# A minibinder along a strand of ureidoglycolate lyase

A glutamate on a strand of ureidoglycolate lyase, the target from Pseudomonadota, offers a binder both a backbone to pair with and a negative charge to meet. The structures and binding changes described here are all computed predictions, with no measurement to confirm them.

Target sequence: MTTLRIAPLTRAAFAPFGDVIEMADAHHYPINQGFTERFHDLARIDTGTEGGETIVSLFRSQPRAFPFEITFVERHPLGSQAFYPLQNRDWLVVVAEAQARPTAGTLRAFRASGRQGVNYARNVWHFPLLALEADSDFLIIDRKGPGSNLEEVTLLEPAILKI

Starting minibinder, 74 residues: MLTEEIEVFLGRDEYDDDEIIVVIVRIFDDNDELIEIIVYVLDLDGNQIRKRTFVPRNGKLGPHFDEVLERLRR

Here is the predicted structure of the unmutated complex.
């Protein structure tokens, strides 16, 4: 069993997996006569393949018990999936590159702040939403449409998360 | 040489309760040890909707496999 190191979430570290949605270090400028600051172009949503449509959902998530054993990951071959926390609470992100075989050695773990969301690029391996507090709410932007948009695999050996 | 066992049944979609076809492929090695299970969910026209691959550890598939099958067999 391998314990994953949990790193702080940053755009640089997350770049192989998708976008980080946050105000920090984003391109931004005033609009509306200076009453609003626009933080521009934080994520590229990719839902249109094979007749897909973009939809918005809310998830209410409960925390797992830690240490937590990751035994499978999933991916969405037909679209991206974005998550943004609504309550300024930390959460965890576990991913592997789309081209990698997901193993404890290829998985990366990140701790996101409650002011950071992510957008998983198409086909990026990830573990489902990991909240740290009860009733943690998230805004979701992803795909609805025909075709096969869920693939799961079990890990040959579990990966362990400790907090 | 790998061998396969295939199970097919009508089930219910986990999310919208529509009728679907479940195909379970069990893959065994030369010693008749289970090495992989693939669970396909197909619509009634036979188009793949979802695919899950399970690998046993210490001869066990674990609770996620059991939970998936419970949802599909209802």
């Amino acid at each position: 069993m391998t314990t994953l190191r949990i790193a702080p979430l940053t755009r640089a570290a997350f770049a192989p997996f998708g976008d980080v949605i946050e105000m920090a270090d984003a391109h931004h400028y005033p609009i509306n006569q200076g009453f609003t600051e626009r933080f521009h172009d934080l994520a590229r949503i990719d839902t249109g393949t094979e007749g897909g449509e973009t939809i918005v959902s809310l998830f209410r998530s409960q925390p797992r018990a830690f240490p937590f054993e990751i035994t499978f990951v999933e991916r969405h071959p037909l679209g991206s999936q974005a998550f943004y926390p609504l309550q300024n609470r930390d959460w965890l992100v576990v991913v592997a590159e789309a081209q990698a075989r997901p193993t404890a050695g290829t998985l990366r773990a990140f701790r996101a702040s409650g002011r950071q969301g992510v957008n998983y690029a198409r086909n990026v391996w990830h573990f489902p939403l990991l909240a740290l507090e009860a009733d943690s709410d998230f805004l979701i932007i992803d795909r609805k449409g025909p075709g096969s948009n869920l693939e799961e695999v079990t890990l040959l050996e579990p990966a362990i998360l400790k907090i | 040489m790998l061998t396969e066992e295939i199970e097919v049944f009508l089930g219910r979609d986990e999310y919208d309760d529509d009728e679907i076809i479940v195909v379970i492929v069990r893959i065994f090695d030369d010693n008749d040890e289970l090495i992989e299970i693939i669970v396909y969910v197909l619509d009634l026209d036979g188009n793949q909707i979802r695919k899950r691959t399970f690998v046993p550890r210490n001869g066990k598939l674990g609770p996620h496999f059991d939970e998936v099958l419970e949802r599909l067999r209802r």

That glutamate is Glu152. The binder's fourth strand lies alongside it, with Lys51 and Thr53 making backbone hydrogen bonds along target Leu150, Glu152 and Thr154. Each variant below carries edits to the parent, meaning the best binder so far.

## The paired strand and its surroundings

Do Gln48Ser and His64Asn undermine what the parent already does well? Yes, predicted binding weakens. In the parent, loop residue Gln48 hydrogen-bonds to target Ser148, while helix residue His64 rests against target Phe72 and hydrogen-bonds to Glu152. The variant cannot be placed reliably on the target. Its shorter side chains may fall short of these partners, though either edit could be responsible.

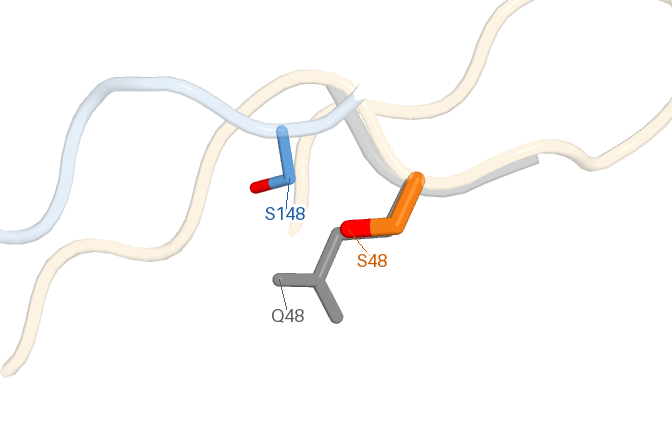
Gln48Ser beside target Ser148, overlaid on the parent's pose, with the old side chain gray, the new one orange and the target blue. Only one of the repeated predictions is pictured each time, with dashes for its possible hydrogen bonds; the text follows the consensus of the predictions, so the two can differ.

Is Leu10Arg something I'd regret ordering, binding-wise? Not really; predicted binding is about the same, and the parent stays. Neither leucine nor arginine makes lasting contact with the target from this spot on the binder's first strand, so the added charge apparently finds no partner.

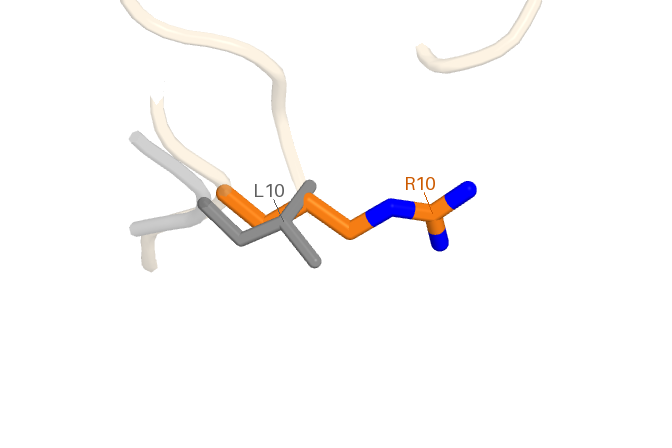
Leu10Arg, with no target residue close enough to draw.

If we swap in Thr53Val and Val55Pro, does the binder hold on any differently? Yes, it is predicted to lose some hold. The parent's Thr53 pairs with the target backbone and touches target Val153, while its Val55 meets target Leu156. The variant has no dependable bound arrangement. Changing two nearby residues may disturb the strand, especially as proline has no backbone NH to donate.

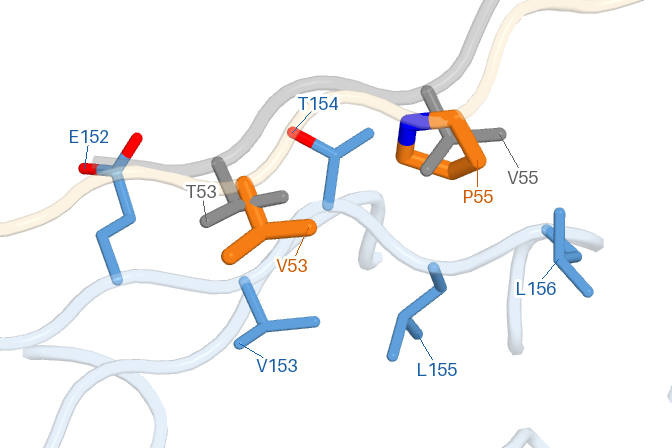
Thr53Val and Val55Pro opposite the target stretch from Glu152 to Leu156.

How would binding shift if the binder took on Thr53Val alone? It would probably not shift, by the prediction, and the edit is left behind. Valine has threonine's branched shape and could in principle keep the backbone bonds to target Glu152 and Thr154. The variant's placement is uncertain, however, so those bonds cannot be assumed to survive.

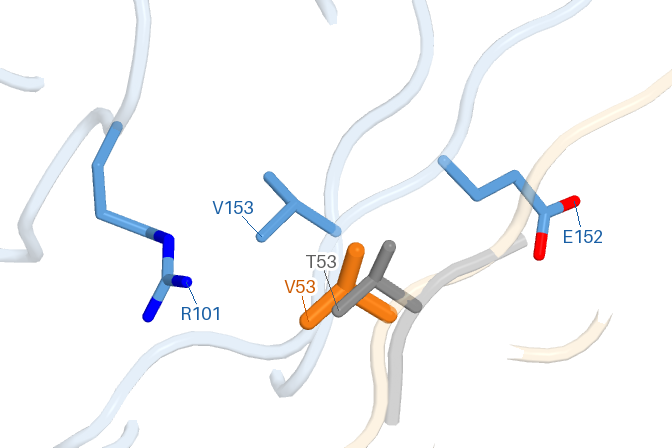
Thr53Val with target Arg101, Glu152 and Val153.

## The helix and the strand beside it

Is His64Arg an improvement or a regression over the parent? A predicted improvement, and this variant becomes the parent. Arginine keeps histidine's contact with target Phe72 and turns the hydrogen bond with target Glu152 into a salt bridge. It probably suits this spot because its long stem can lie against the ring while its positive tip meets the carboxylate.

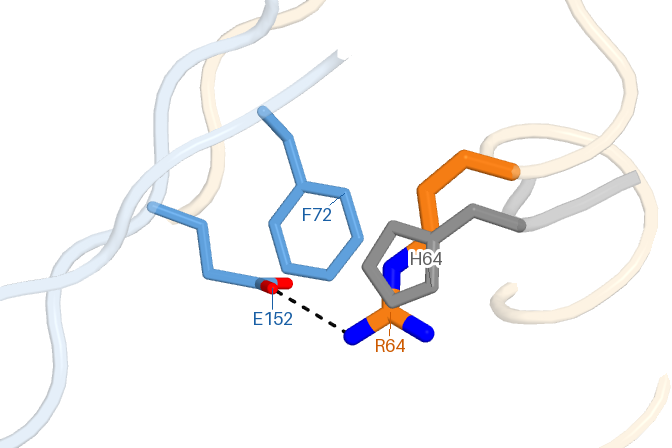
His64Arg with target Phe72 and Glu152.

Does Val68Ile undermine the parent's grip? Yes, predicted binding falls sharply. This helix valine has no persistent target contact, yet with isoleucine no convincing complex emerges. The contacts do not explain the loss, although an extra methyl group might crowd the binder's own fold.

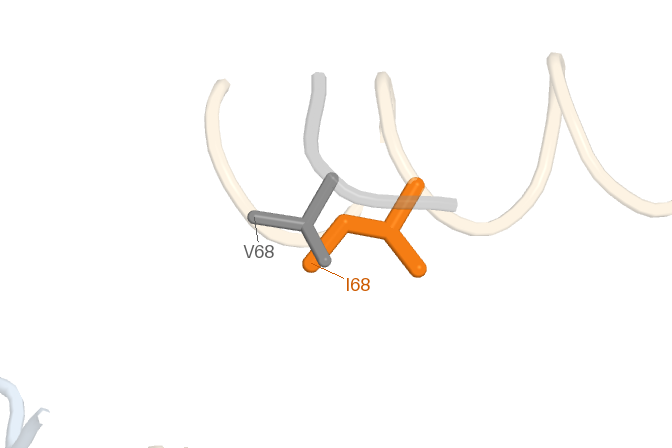
Val68Ile overlaid on the parent's pose, with no target residue near enough to show.

Would I regret ordering Gln48Tyr with Arg64His? Probably; modelled binding gets much worse, and the binder's position becomes uncertain. Histidine takes away the arginine that bridges to target Glu152, undoing the earlier gain. A bulky tyrosine may also fit poorly where glutamine bonds to target Ser148, but its share cannot be separated.

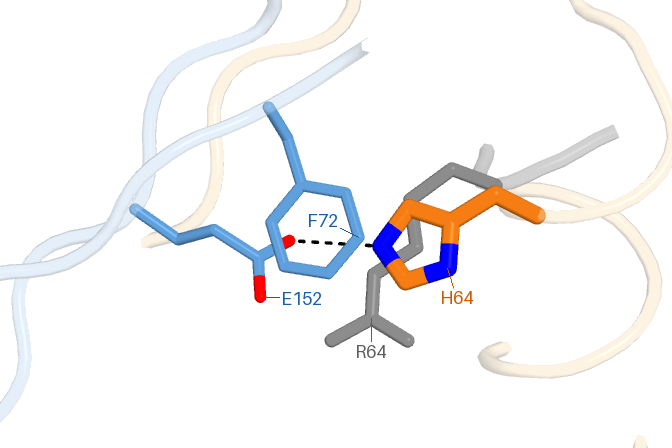
Arg64His with target Phe72 and Glu152.

With Thr53Lys and Arg64Phe swapped in, does the binder hold on differently? Yes, it is predicted to lose much of its hold, with no trustworthy fit to the target. Phenylalanine cannot replace arginine's salt bridge to target Glu152, and lysine favors a strand less than the threonine that pairs with the target backbone. Either edit could contribute.

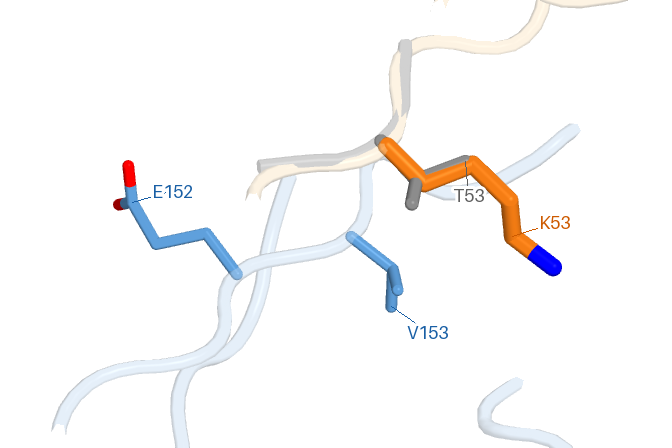
Thr53Lys overlaid on the parent's pose, beside target Glu152 and Val153.

How would binding shift with Val55Pro by itself? Hardly at all in the prediction, so the parent stands. Proline gives up valine's backbone hydrogen bond to target Thr154, but nestles against that residue and still meets target Leu156. Elsewhere, binder Glu36 gains a salt bridge to target Arg101, while binder Phe54 and Arg57 lose touch with target Thr154 and Pro158, respectively. These gains and losses may cancel.

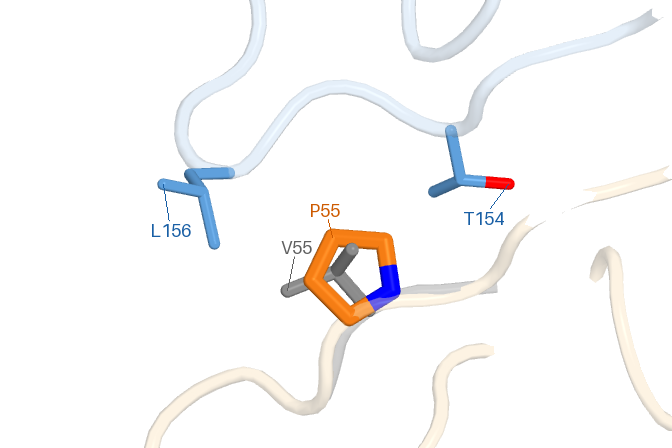
Val55Pro with target Thr154 and Leu156.

Is Glu33Val an improvement or a regression? Neither; its computed binding is on par, and it is not kept. This binder loop position has no regular target partner with either residue, which probably explains why removing the charge matters little.

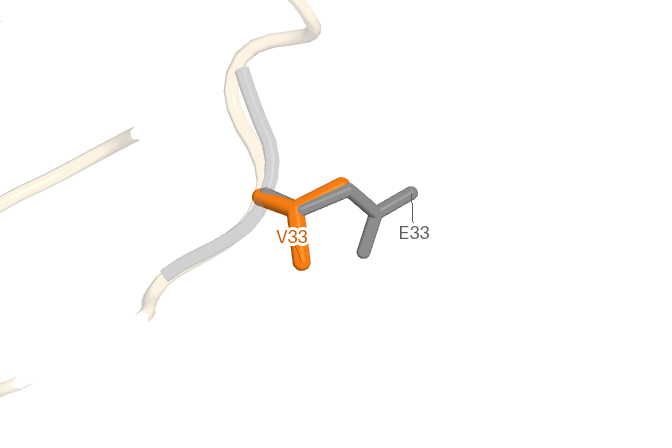
Glu33Val, with no target residue within drawing distance.

Does Arg64Asn undermine what the parent does well? Yes, the predicted loss is large, and the variant has no reliable placement. Short, neutral asparagine probably cannot span target Phe72 and Glu152 as arginine does, and it cannot form the salt bridge. As a lone edit, it ties the loss directly to binder position 64.

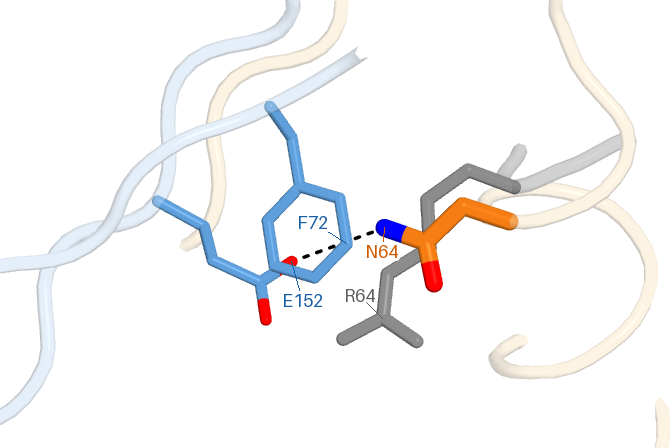
Arg64Asn with target Phe72 and Glu152.

## The entry to the paired strand

Is Arg50Met an order I'd regret? Probably; predicted binding gets worse. The parent's Arg50 lies against target Leu150, which might seem to invite a hydrophobic replacement, yet the methionine variant finds no clear position on the target. A charged tip may matter here, even though arginine shows no salt bridge across the interface.

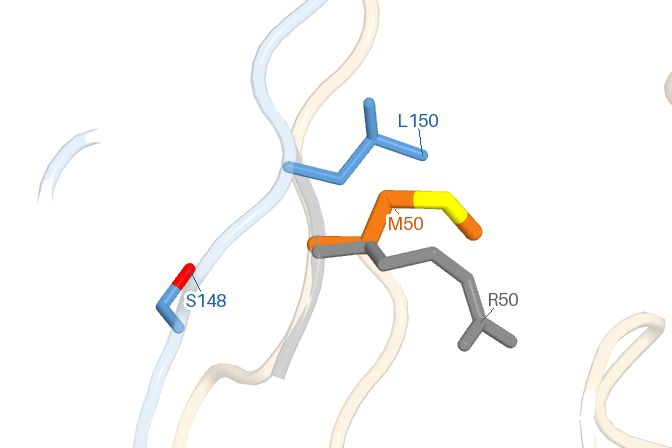
Arg50Met with target Ser148 and Leu150.

If we swap in Val8Thr and Gln48Glu, does the hold change? Yes, the binder is predicted to hold on better, and both edits pass into the parent. Binder position 8, on the first strand, has no sustained target contact before or after. Glu48 touches and hydrogen-bonds to target Ser148 just as glutamine does. A carboxylate may accept that bond more strongly, but neither edit can be credited alone.

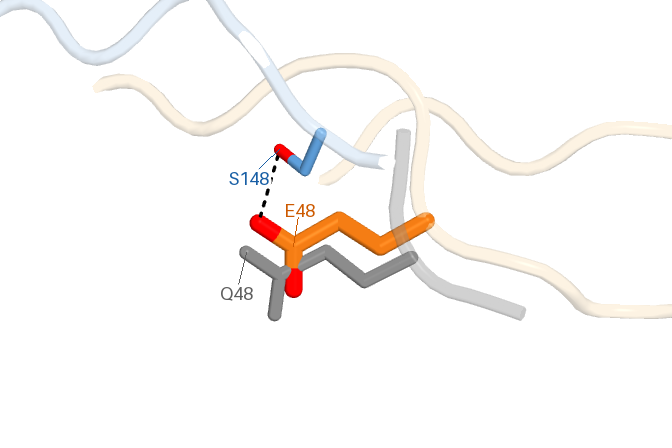
Gln48Glu with target Ser148.

How would binding shift if the binder took on Arg50Lys? It is expected to strengthen, and the edit is carried forward. Lysine leans on target Leu150 as arginine does, so the contacts leave the gain unexplained. Both residues offer a hydrocarbon stem ending in a positive charge, which methionine lacks.

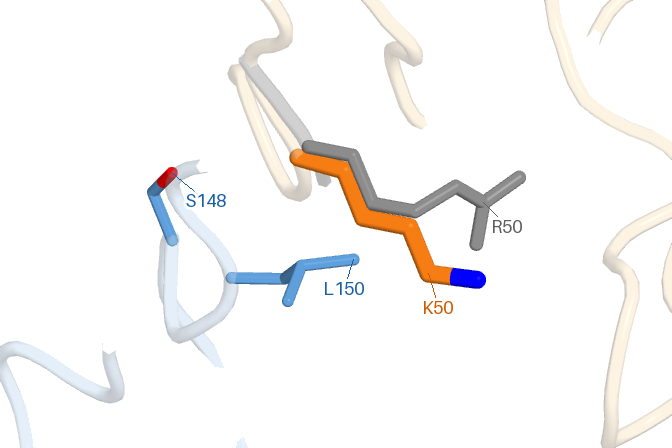
Arg50Lys with target Ser148 and Leu150.

## The paired strand and its flanking loops

Is Val55Pro with Pro56Ala an improvement or a regression? A predicted improvement, and the pair joins the parent. Pro55 trades the backbone bond to target Thr154 for packing there and keeps target Leu156, which Ala56 now grazes where the old proline makes no lasting contact.

The rest of the binder adjusts too. Its Lys51 meets target Glu151, its Arg57 moves from target Pro158 to Leu156, and its Arg64 gains a hydrogen bond to target Thr154. Meanwhile, its Ile49 loses a backbone bond to target Asn149, and its Phe54 leaves target Thr154. Since Val55Pro alone is neutral in an earlier parent, the benefit may lie in the alanine or in the combination.

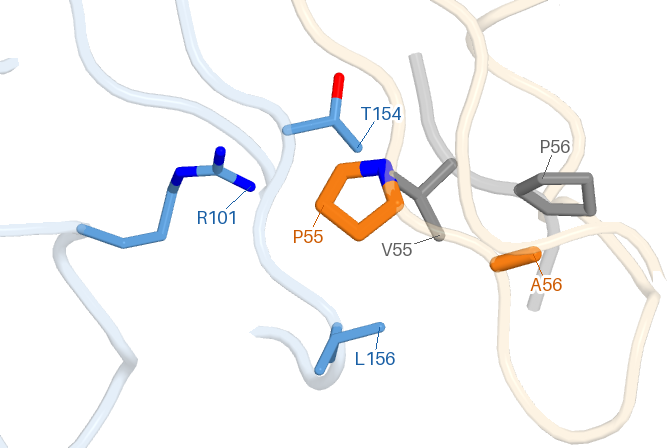
Val55Pro and Pro56Ala with target Arg101, Thr154 and Leu156.

Do Lys51Arg and Arg64Lys undermine the parent's hold? Yes, modelled binding weakens. Arg51 preserves the backbone bonds to target Leu150 and Glu152 and the contact with Glu151. Lys64 still touches target Thr154, but loses its hydrogen bond there, the packing against Phe72 and the salt bridge to Glu152. That points toward position 64, where positive charge alone seems insufficient, although the edits are not tested apart.

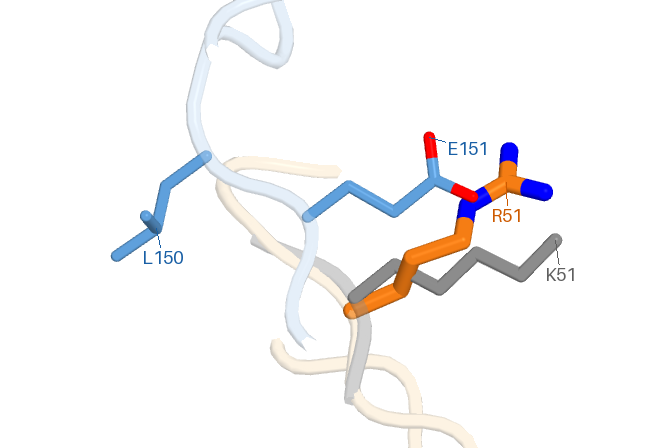
Lys51Arg with target Leu150 and Glu151.

Would I regret ordering Arg52His with Arg57Glu? Probably; binding is predicted to worsen. On the binder strand, His52 still touches target Glu152 but offers a hydrogen bond in place of a salt bridge. In the following loop, Glu57 only brushes target Leu156, against which arginine rests. Lost charge pairing, lost packing or both may account for the decline.

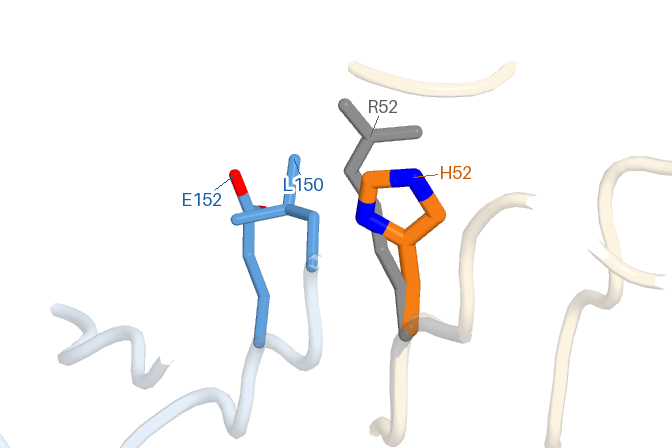
Arg52His with target Leu150 and Glu152.

If we swap in Glu48Thr, does the binder hold on any differently? Yes, its predicted hold loosens. Threonine loses glutamate's hydrogen bond to target Ser148 and only skims that residue and Gly147. Binder Ile49 regains its backbone bond to target Asn149, evidently without making up the difference. Threonine is probably too short for this position.

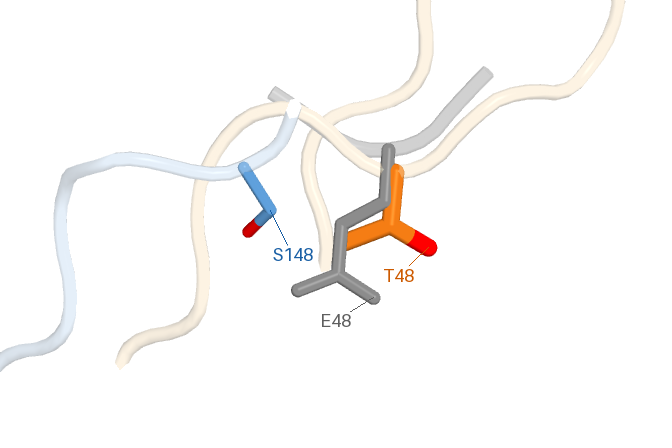
Glu48Thr with target Ser148.

How would binding shift with Lys50Arg and Pro55Val? It is predicted to stay about level, so the parent remains. Arg50 keeps the contact with target Leu150. Val55 restores the backbone bond to target Thr154 and packs against target Arg101 instead of Thr154 and Leu156, while binder Arg64 loses its hydrogen bond to Thr154. Reversing these edits together costs little, suggesting that neither Lys50 nor Pro55 is essential here.

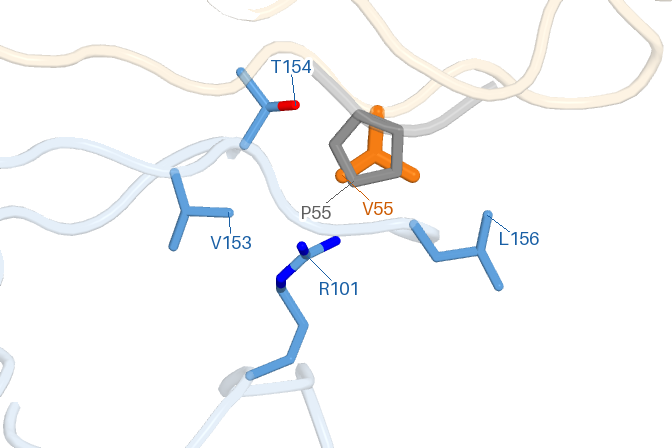
Pro55Val with target Arg101, Val153, Thr154 and Leu156.

## The whole interface

The best design carries Val8Thr, Gln48Glu, Arg50Lys, Val55Pro, Pro56Ala and His64Arg. It is predicted to bind far better than the starting design, and its interface is modelled with confidence.

Its sequence: MLTEEIETFLGRDEYDDDEIIVVIVRIFDDNDELIEIIVYVLDLDGNEIKKRTFPARNGKLGPRFDEVLERLRR

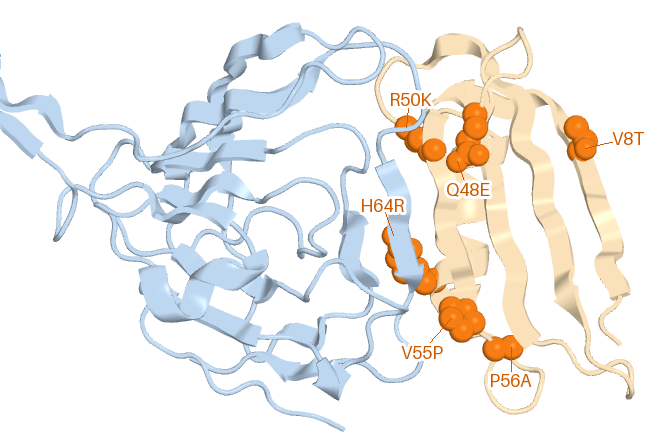
The final complex, with the target pale blue, the binder pale orange and side chains that differ from the start as orange spheres.

What does this target want from a binder? The predictions favor a strand that pairs with the target backbone through binder positions 51 and 53, with arginines at 52 and 64 meeting target Glu152. The evidence is clearest for Arg64, which also reaches target Phe72 and Thr154.

At the strand's entry, they favor a hydrogen-bonding side chain of glutamate's length at binder position 48, facing target Ser148, and lysine or arginine at 50, against target Leu150. At its exit, they accept proline or valine at 55 beside Ala56, with binder Arg57 lying against target Leu156. Binder Glu36 adds a salt bridge to target Arg101, though no edit tests that residue.

The predictions argue against replacing binder Arg64, shortening residue 48, putting methionine at 50 or removing the arginines at 52 and 57 together. They also disfavor isoleucine at 68, a reminder that a residue with no lasting target contact is not always free to change.